Changes to a nanobody against a cytochrome c domain-containing protein

The target was a cytochrome c domain-containing protein from Acidiferrobacter sp. SPIII_3.

Target sequence: MAPPVAAPGQSANPKLVAAGRKLFMGGKIADHLPACMACHGATGRGLLPWFPRLAGQHQAYVIAQLQAFKDKTRTNDPHAIMRTVAGKLSTAQMTALAAYVHTL

Starting nanobody, numbered sequentially along the chain: DVQLVESGGGLVQPGGSLRLSCAASGDLSGVIAMGWYRQAPGKQRELVATIIIGGLLNYADSVKGRFTISRDNAKNTVYLQMNSLRPEDTAVYYCNAFIRRSLDRAVDYWGQGTLVTVSS

Computed backbone of the complex, before any changes:
Amino acid sequence: MAPPVAAPGQSANPKLVAAGRKLFMGGKIADHLPACMACHGATGRGLLPWFPRLAGQHQAYVIAQLQAFKDKTRTNDPHAIMRTVAGKLSTAQMTALAAYVHTL
Amino acid sequence: DVQLVESGGGLVQPGGSLRLSCAASGDLSGVIAMGWYRQAPGKQRELVATIIIGGLLNYADSVKGRFTISRDNAKNTVYLQMNSLRPEDTAVYYCNAFIRRSLDRAVDYWGQGTLVTVSS
């Protein structure tokens, strides 16, 4: 596995992005965490109105929204799907996912 | 398409138990979530419990610790075990399946409902 190439934007944490990609594409069996792409698509394009676009989204916004779902202060998700999913995410996993979807 | 058939409702005394079943048939590919909703007279339908892709479970705060949702994949059946029933649990209980049909379509399917009455 080759290290990330040094280029504009290389200052991103490549281990964090790789961790986010693993969670986004495959979830985590040990936590019963589903792959995010099952609803948001492999490229993060989403499916409105149910599954918003994540591709390229600001990292701080993604983290804030995941925390709002986890805290149940954002409740507009269909069938409580994102509240339930976010309830299984650690802060580290939220940060990793945010880093990955920003690169999409 | 998809059919959902609920069963197991009935009359029960406070503190009693019931187990609801939802037998699902048809094209179940693409299921994102399955679960139970209820509607009491004069009230809007509310979420009771759901099973989400990956096996994650969610419960309404009012039923946590008393109700358990589970799924038998071999039978395509979702269950709701309802313990310590209260009069406030009286409602028609509906099974739901939320299914992604294509890149640009997701669909809710609903059963006909089963009545649960909790009364002394």

Every structure and binding outcome here was computed rather than measured.

1. Relative to the starting design, N96R, R100E and D104Q in CDR3 greatly weakened the predicted association. The binder's R100 had hydrogen-bonded to the backbone of target A38 and C39, while N96 and D104 had only grazed the target. The mutant had no reliable pose, so the damage could not be traced to one change. The start remained the working design.

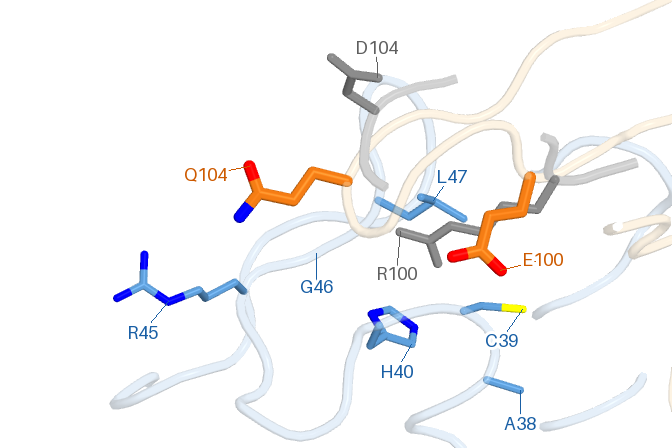
R100E and D104Q near target A38, C39 and L47, with old side chains gray, new ones orange and target residues blue. Each close-up shows one of several predicted models, with close polar atoms joined by dashes; the description keeps to bonds found in a majority of the models.

2. If tested, L56F in CDR2 would be expected to come out far behind the working design. The leucine had nestled among target H32, P34, T84, V85 and K88, and with phenylalanine no convincing complex emerged. Both are hydrophobic, so shape was the likely problem: a rigid ring may not fit where a branched chain did.

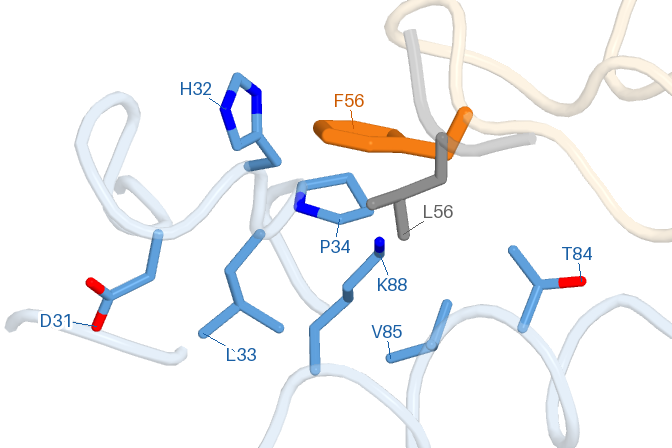
L56F among target H32, P34, T84, V85 and K88.

3. All told, the I53M mutant was predicted to bind more strongly. This CDR2 position kept its contact with target P34 and gained one with A38. Methionine is longer and more flexible than isoleucine, which probably let it cover more of this nonpolar patch. The mutant became the working design.

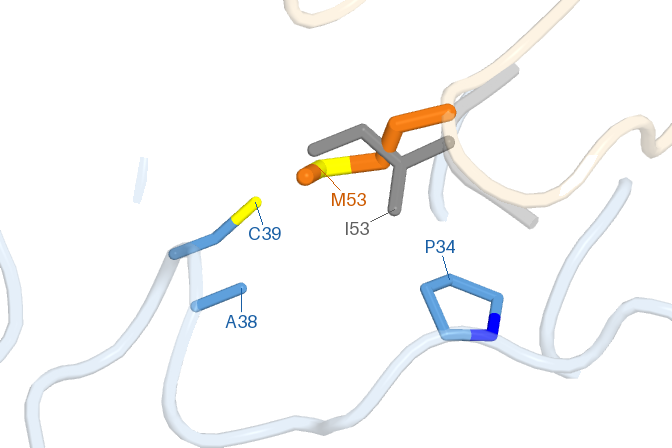
I53M beside target P34, A38 and C39.

4. With S29F, R100L and D104A, the modelled binder gripped the target better. Position 29 in CDR1 made no lasting contact, and 104 still only brushed target L47. Leucine at 100 gave up arginine's hydrogen bonds for light contact with target A38, L47 and F51, while binder I32 gained target C39 and binder R105 gained target W50. Those hydrogen bonds were evidently dispensable, though no change could be credited alone. All three were carried forward.

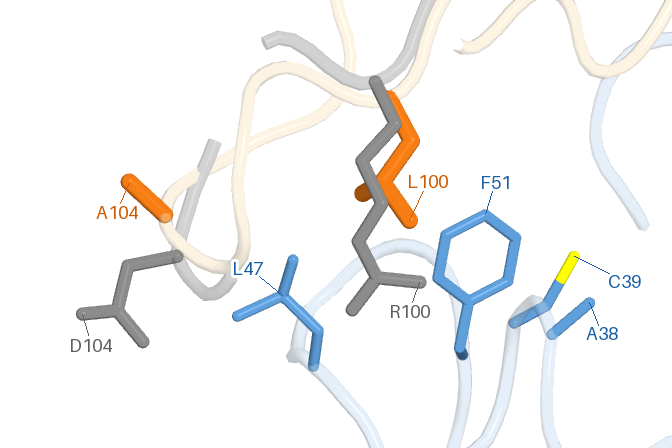
R100L and D104A near target A38, C39, L47 and F51.

5. The mutant with F98L, A104P and A106G in CDR3 was judged likely to bind far less avidly than the working design. F98 had lain against target W50, F51, P78, H79 and I81, and leucine lost F51 and I81. Glycine at 106 gave up alanine's firm contact with target W50 and F51, and binder R105 also left W50. Proline at 104 settled against target L47, but that apparently could not offset thinner coverage of the aromatic patch.

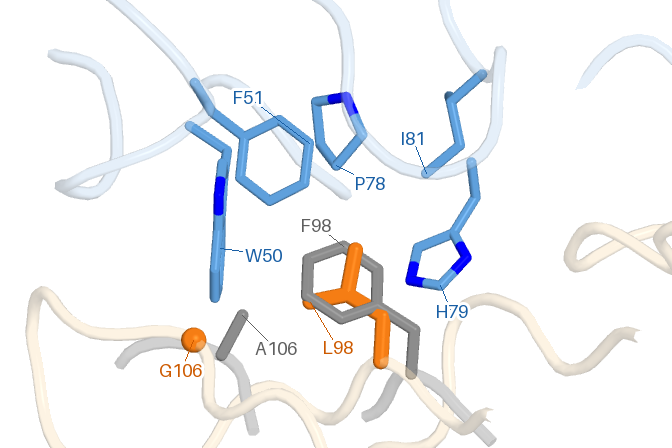
F98L and A106G against target W50, F51, P78, H79 and I81.

6. Taken together, I52R, G54D and L100Y amounted to a large predicted downgrade, with no dependable pose. Binder I52 had rested on target I81 and T84, G54 had made a backbone hydrogen bond to target H32, and L100 had touched only lightly. Forcing a charged arginine against nonpolar I81 was a plausible cause, but it was not isolated.

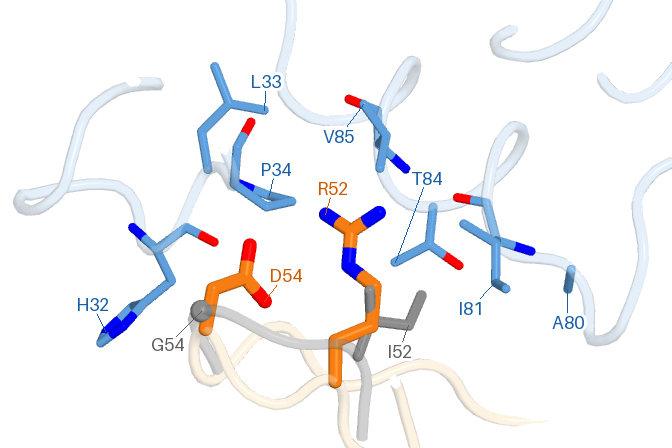
I52R and G54D, laid onto the earlier pose, near target H32, I81 and T84.

7. Relative to the working design, I32V and L103I weakened the modelled association. In CDR1, valine kept target C39 but lost F51, as might follow from removing a methyl group. Position 103 went from no stable contact to grazing target L47, and binder R105 slipped off target W50. Poorer aromatic packing again accompanied a loss.

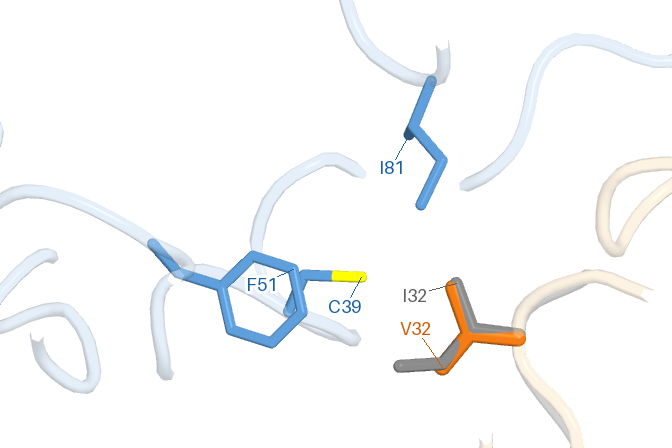
I32V beside target C39, F51 and I81.

8. If G54D and R105F were tested together, they would be expected to finish level with the working design. Aspartate kept the hydrogen bond to target H32, which used the backbone, and phenylalanine lay on target W50 as arginine had. Binder I32, M53 and L56 lost some packing without evident cost. The changes were not kept, but their tolerance suggested that G54D alone had not sunk mutant 6.

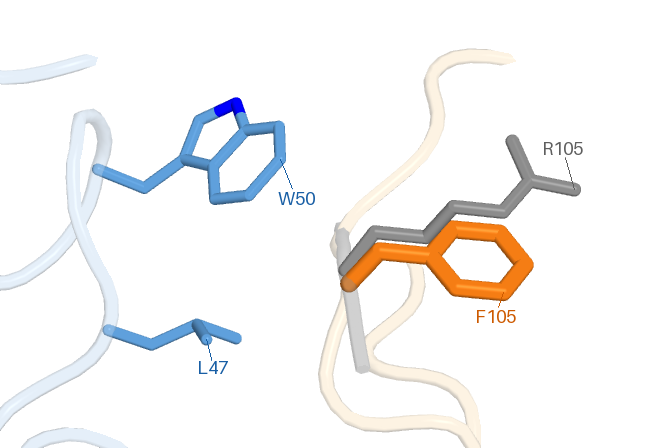
R105F beside target L47 and W50.

9. Overall, the G55E mutant was computed to bind more weakly. Either residue only skimmed target H32, but neighboring G54 lost its hydrogen bond to H32 and M53 lost target A38, despite a new bond from binder N96 to target H79. Glycine permits backbone angles that other residues resist, so replacing it may have distorted the CDR2 turn.

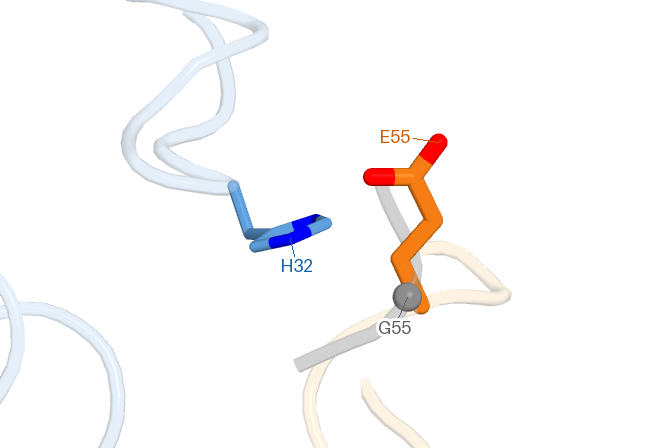
G55E next to target H32.

10. With M53Y, G54N and G55H, the predicted grip was much worse. Tyrosine kept target P34 but traded A38 for C39, which binder I32 lost. Histidine at 55 leaned on target H32, yet position 54 no longer hydrogen-bonded to it. As in mutant 9, that bond vanished when G55 was replaced, though the other changes could have contributed.

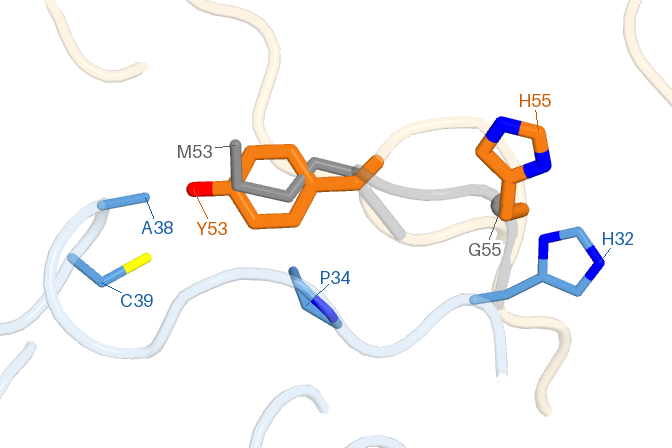
M53Y and G55H near target H32, P34, A38 and C39.

11. The L57Y and D108N mutant was expected to bind far less avidly, and it yielded no trustworthy pose. L57 in CDR2 had scarcely met target T84, whereas D108 in CDR3 had hydrogen-bonded to target H79. Asparagine is similar in size but uncharged, so the histidine may have preferred a carboxylate. The tyrosine could also have been responsible.

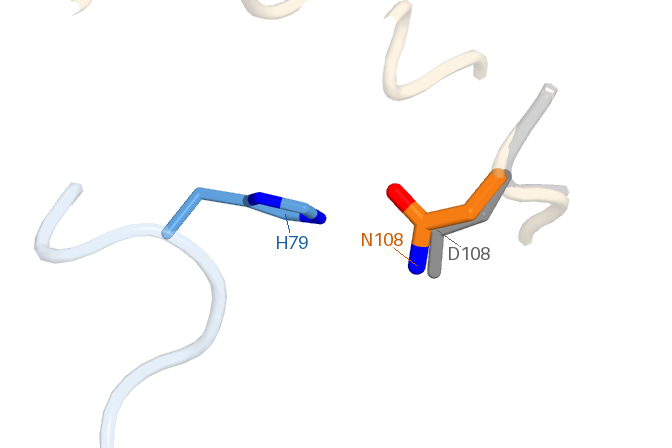
D108N, laid onto the earlier pose, beside target H79.

12. L56W with N96Y counted as a large downgrade in predicted binding, and the complex could not be placed with confidence. N96 had been marginal to target H79, while L56 had filled the site between target H32 and T84. Tryptophan is even bulkier than phenylalanine, so crowding at 56 was the likelier explanation.

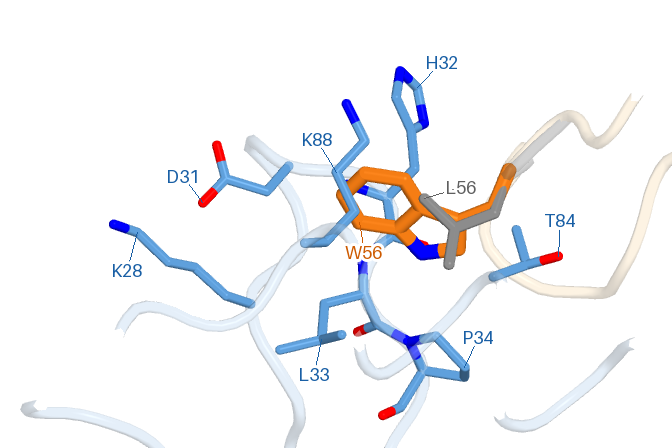
L56W, laid onto the earlier pose, among target H32, P34, T84 and K88.

13. Compared with the working design, L100F left the predicted association essentially unaltered. The ring pressed on target A38, C39, L47 and F51, where leucine had made only glancing contact, but binder I32 lost C39. The gain may have come at that neighbor's expense, so fuller contact did not mean a better design. Leucine stayed.

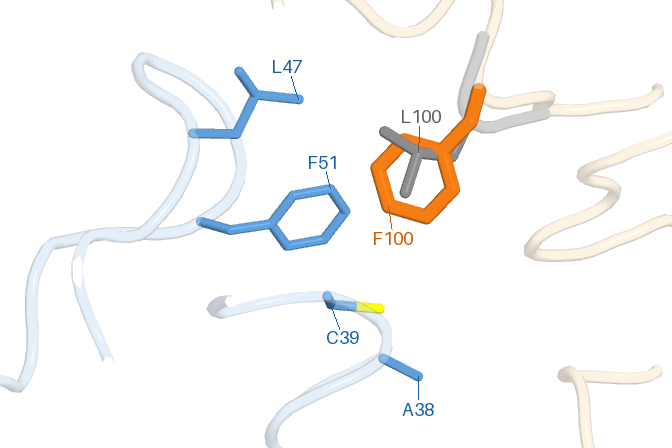
L100F against target A38, C39, L47 and F51.

14. If tested, T50E, L56N and L57S together would be expected to fall far behind. No credible pose was found. Binder T50 and L57 had been peripheral, near target H79 and T84 respectively, but L56 had been closely packed. Polar asparagine probably suited that site poorly, and burying a glutamate at 50 may have added a cost.

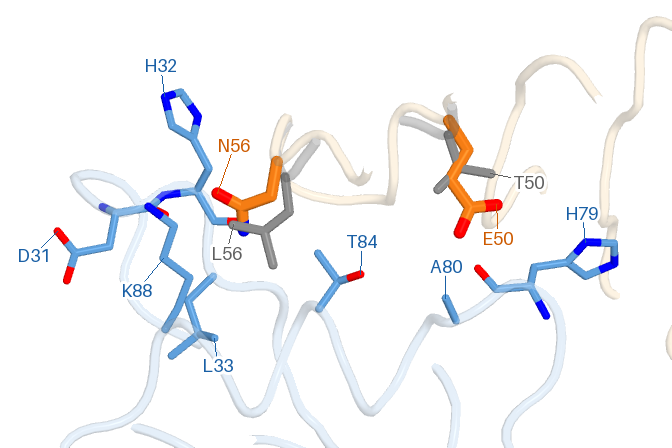
L56N and T50E, laid onto the earlier pose, near target H32, H79, T84 and K88.

15. On balance, the M53K, L100R and D108G mutant was predicted to bind much more weakly. Lysine lost target A38 and barely reached P34, and glycine abandoned the hydrogen bond to target H79. Binder Y37 shifted its bond to the H79 backbone, and binder G54 lost target H32. Arginine at 100 regained a bond to the backbone of target A38, but this did not rescue the mutant.

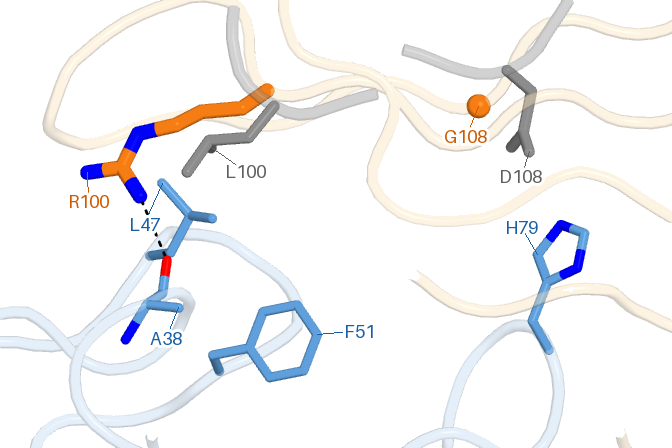
L100R and D108G near target A38, L47, F51 and H79.

16. With I52V, L56I and L100I, the modelled grip was worse. Valine retained target I81 and T84, but isoleucine at 56 lost target P34 and V85. Isoleucine at 100 met target C39 and F51, while binder I32 moved from F51 to target I81. All three new side chains branch next to the backbone, so altered shape may have mattered even with hydrophobicity preserved.

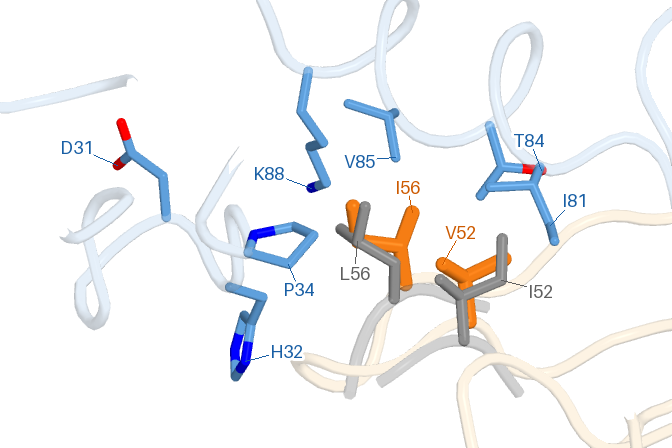
L56I and I52V near target H32, P34, I81, T84 and V85.

17. The L103E mutant was predicted to bind about as well as the working design. Neither side chain held a contact with the target, so this CDR3 position probably faced solvent, where a charge costs little. The change was not kept.

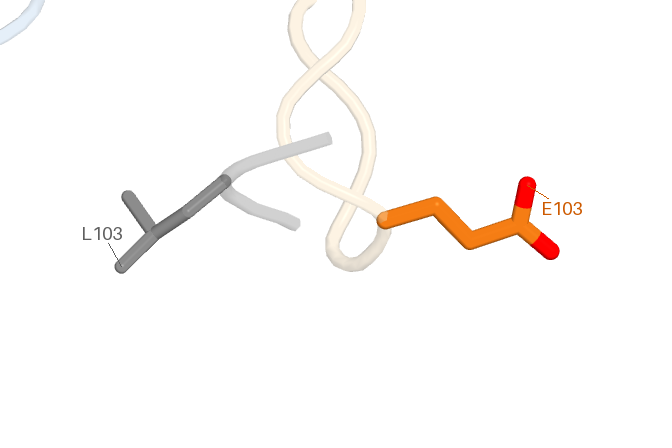
L103E, with the old binder laid onto the new pose and no target residue near enough to draw.

18. A33I with I52L came out as a predicted upgrade. In CDR1, isoleucine kept alanine's contact with target I81 and added H79. Leucine at 52 also kept I81 and exchanged target T84 for P34. Binder L56 gave up target P34 and V85 for L33, and the binder's L47 lost target H79. The pair probably filled the space around I81 better, though their contributions were not separated. Both were kept.

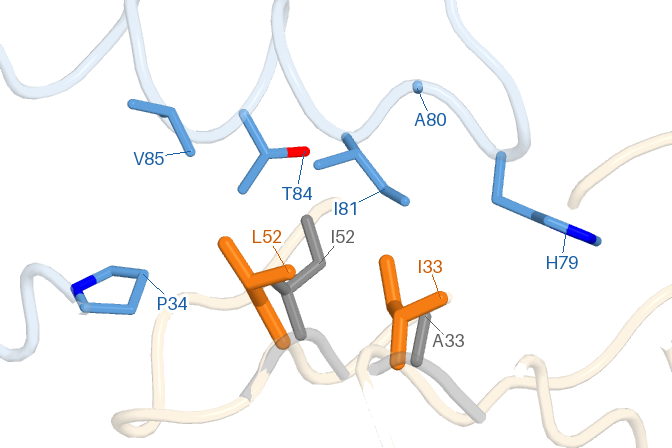
I52L and A33I near target P34, H79, I81 and T84.

Mutant 18 was the best design overall, carrying S29F, A33I, I52L, I53M, R100L and D104A. It was predicted to bind far better than the start, with a confidently modelled interface.

Final sequence: DVQLVESGGGLVQPGGSLRLSCAASGDLFGVIIMGWYRQAPGKQRELVATILMGGLLNYADSVKGRFTISRDNAKNTVYLQMNSLRPEDTAVYYCNAFILRSLARAVDYWGQGTLVTVSS

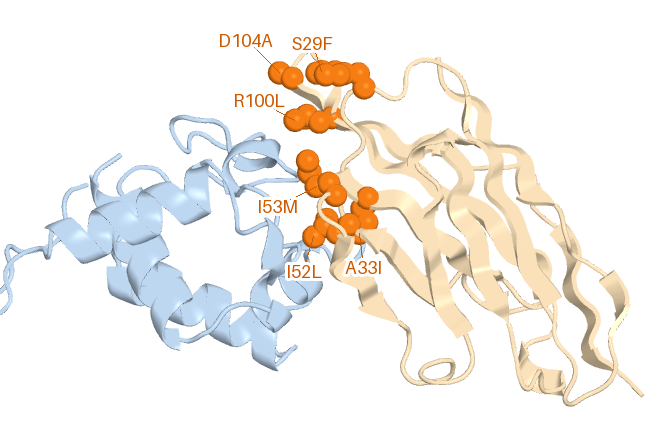
The final complex, with the target pale blue, the binder pale orange and side chains that differ from the start as orange spheres.

The predictions favored closely fitted nonpolar side chains on this target. In CDR1 and CDR2, that meant isoleucine at 32 against target C39 and F51, isoleucine at 33 and leucine at 52 around target I81, methionine at 53 across target P34 and A38, and leucine at 56 between target H32 and T84. In CDR3, they favored phenylalanine at 98 and alanine at 106 against the aromatic patch around target W50. The polar anchors to preserve were binder Y37 and D108 to target H79, and the backbone of binder 54 to target H32, apparently supported by glycine at 55.

Binder position 100 accepted leucine or phenylalanine, 103 tolerated a charge, and 105 could reach target W50 with arginine or phenylalanine. The predictions argued most directly against a ring at 56 or glutamate at 55. With less certainty, because the changes came in groups, they also disfavored charges at 52 or 53, a polar residue at 56, smaller side chains at 32, 98 or 106, and loss of the carboxylate at 108.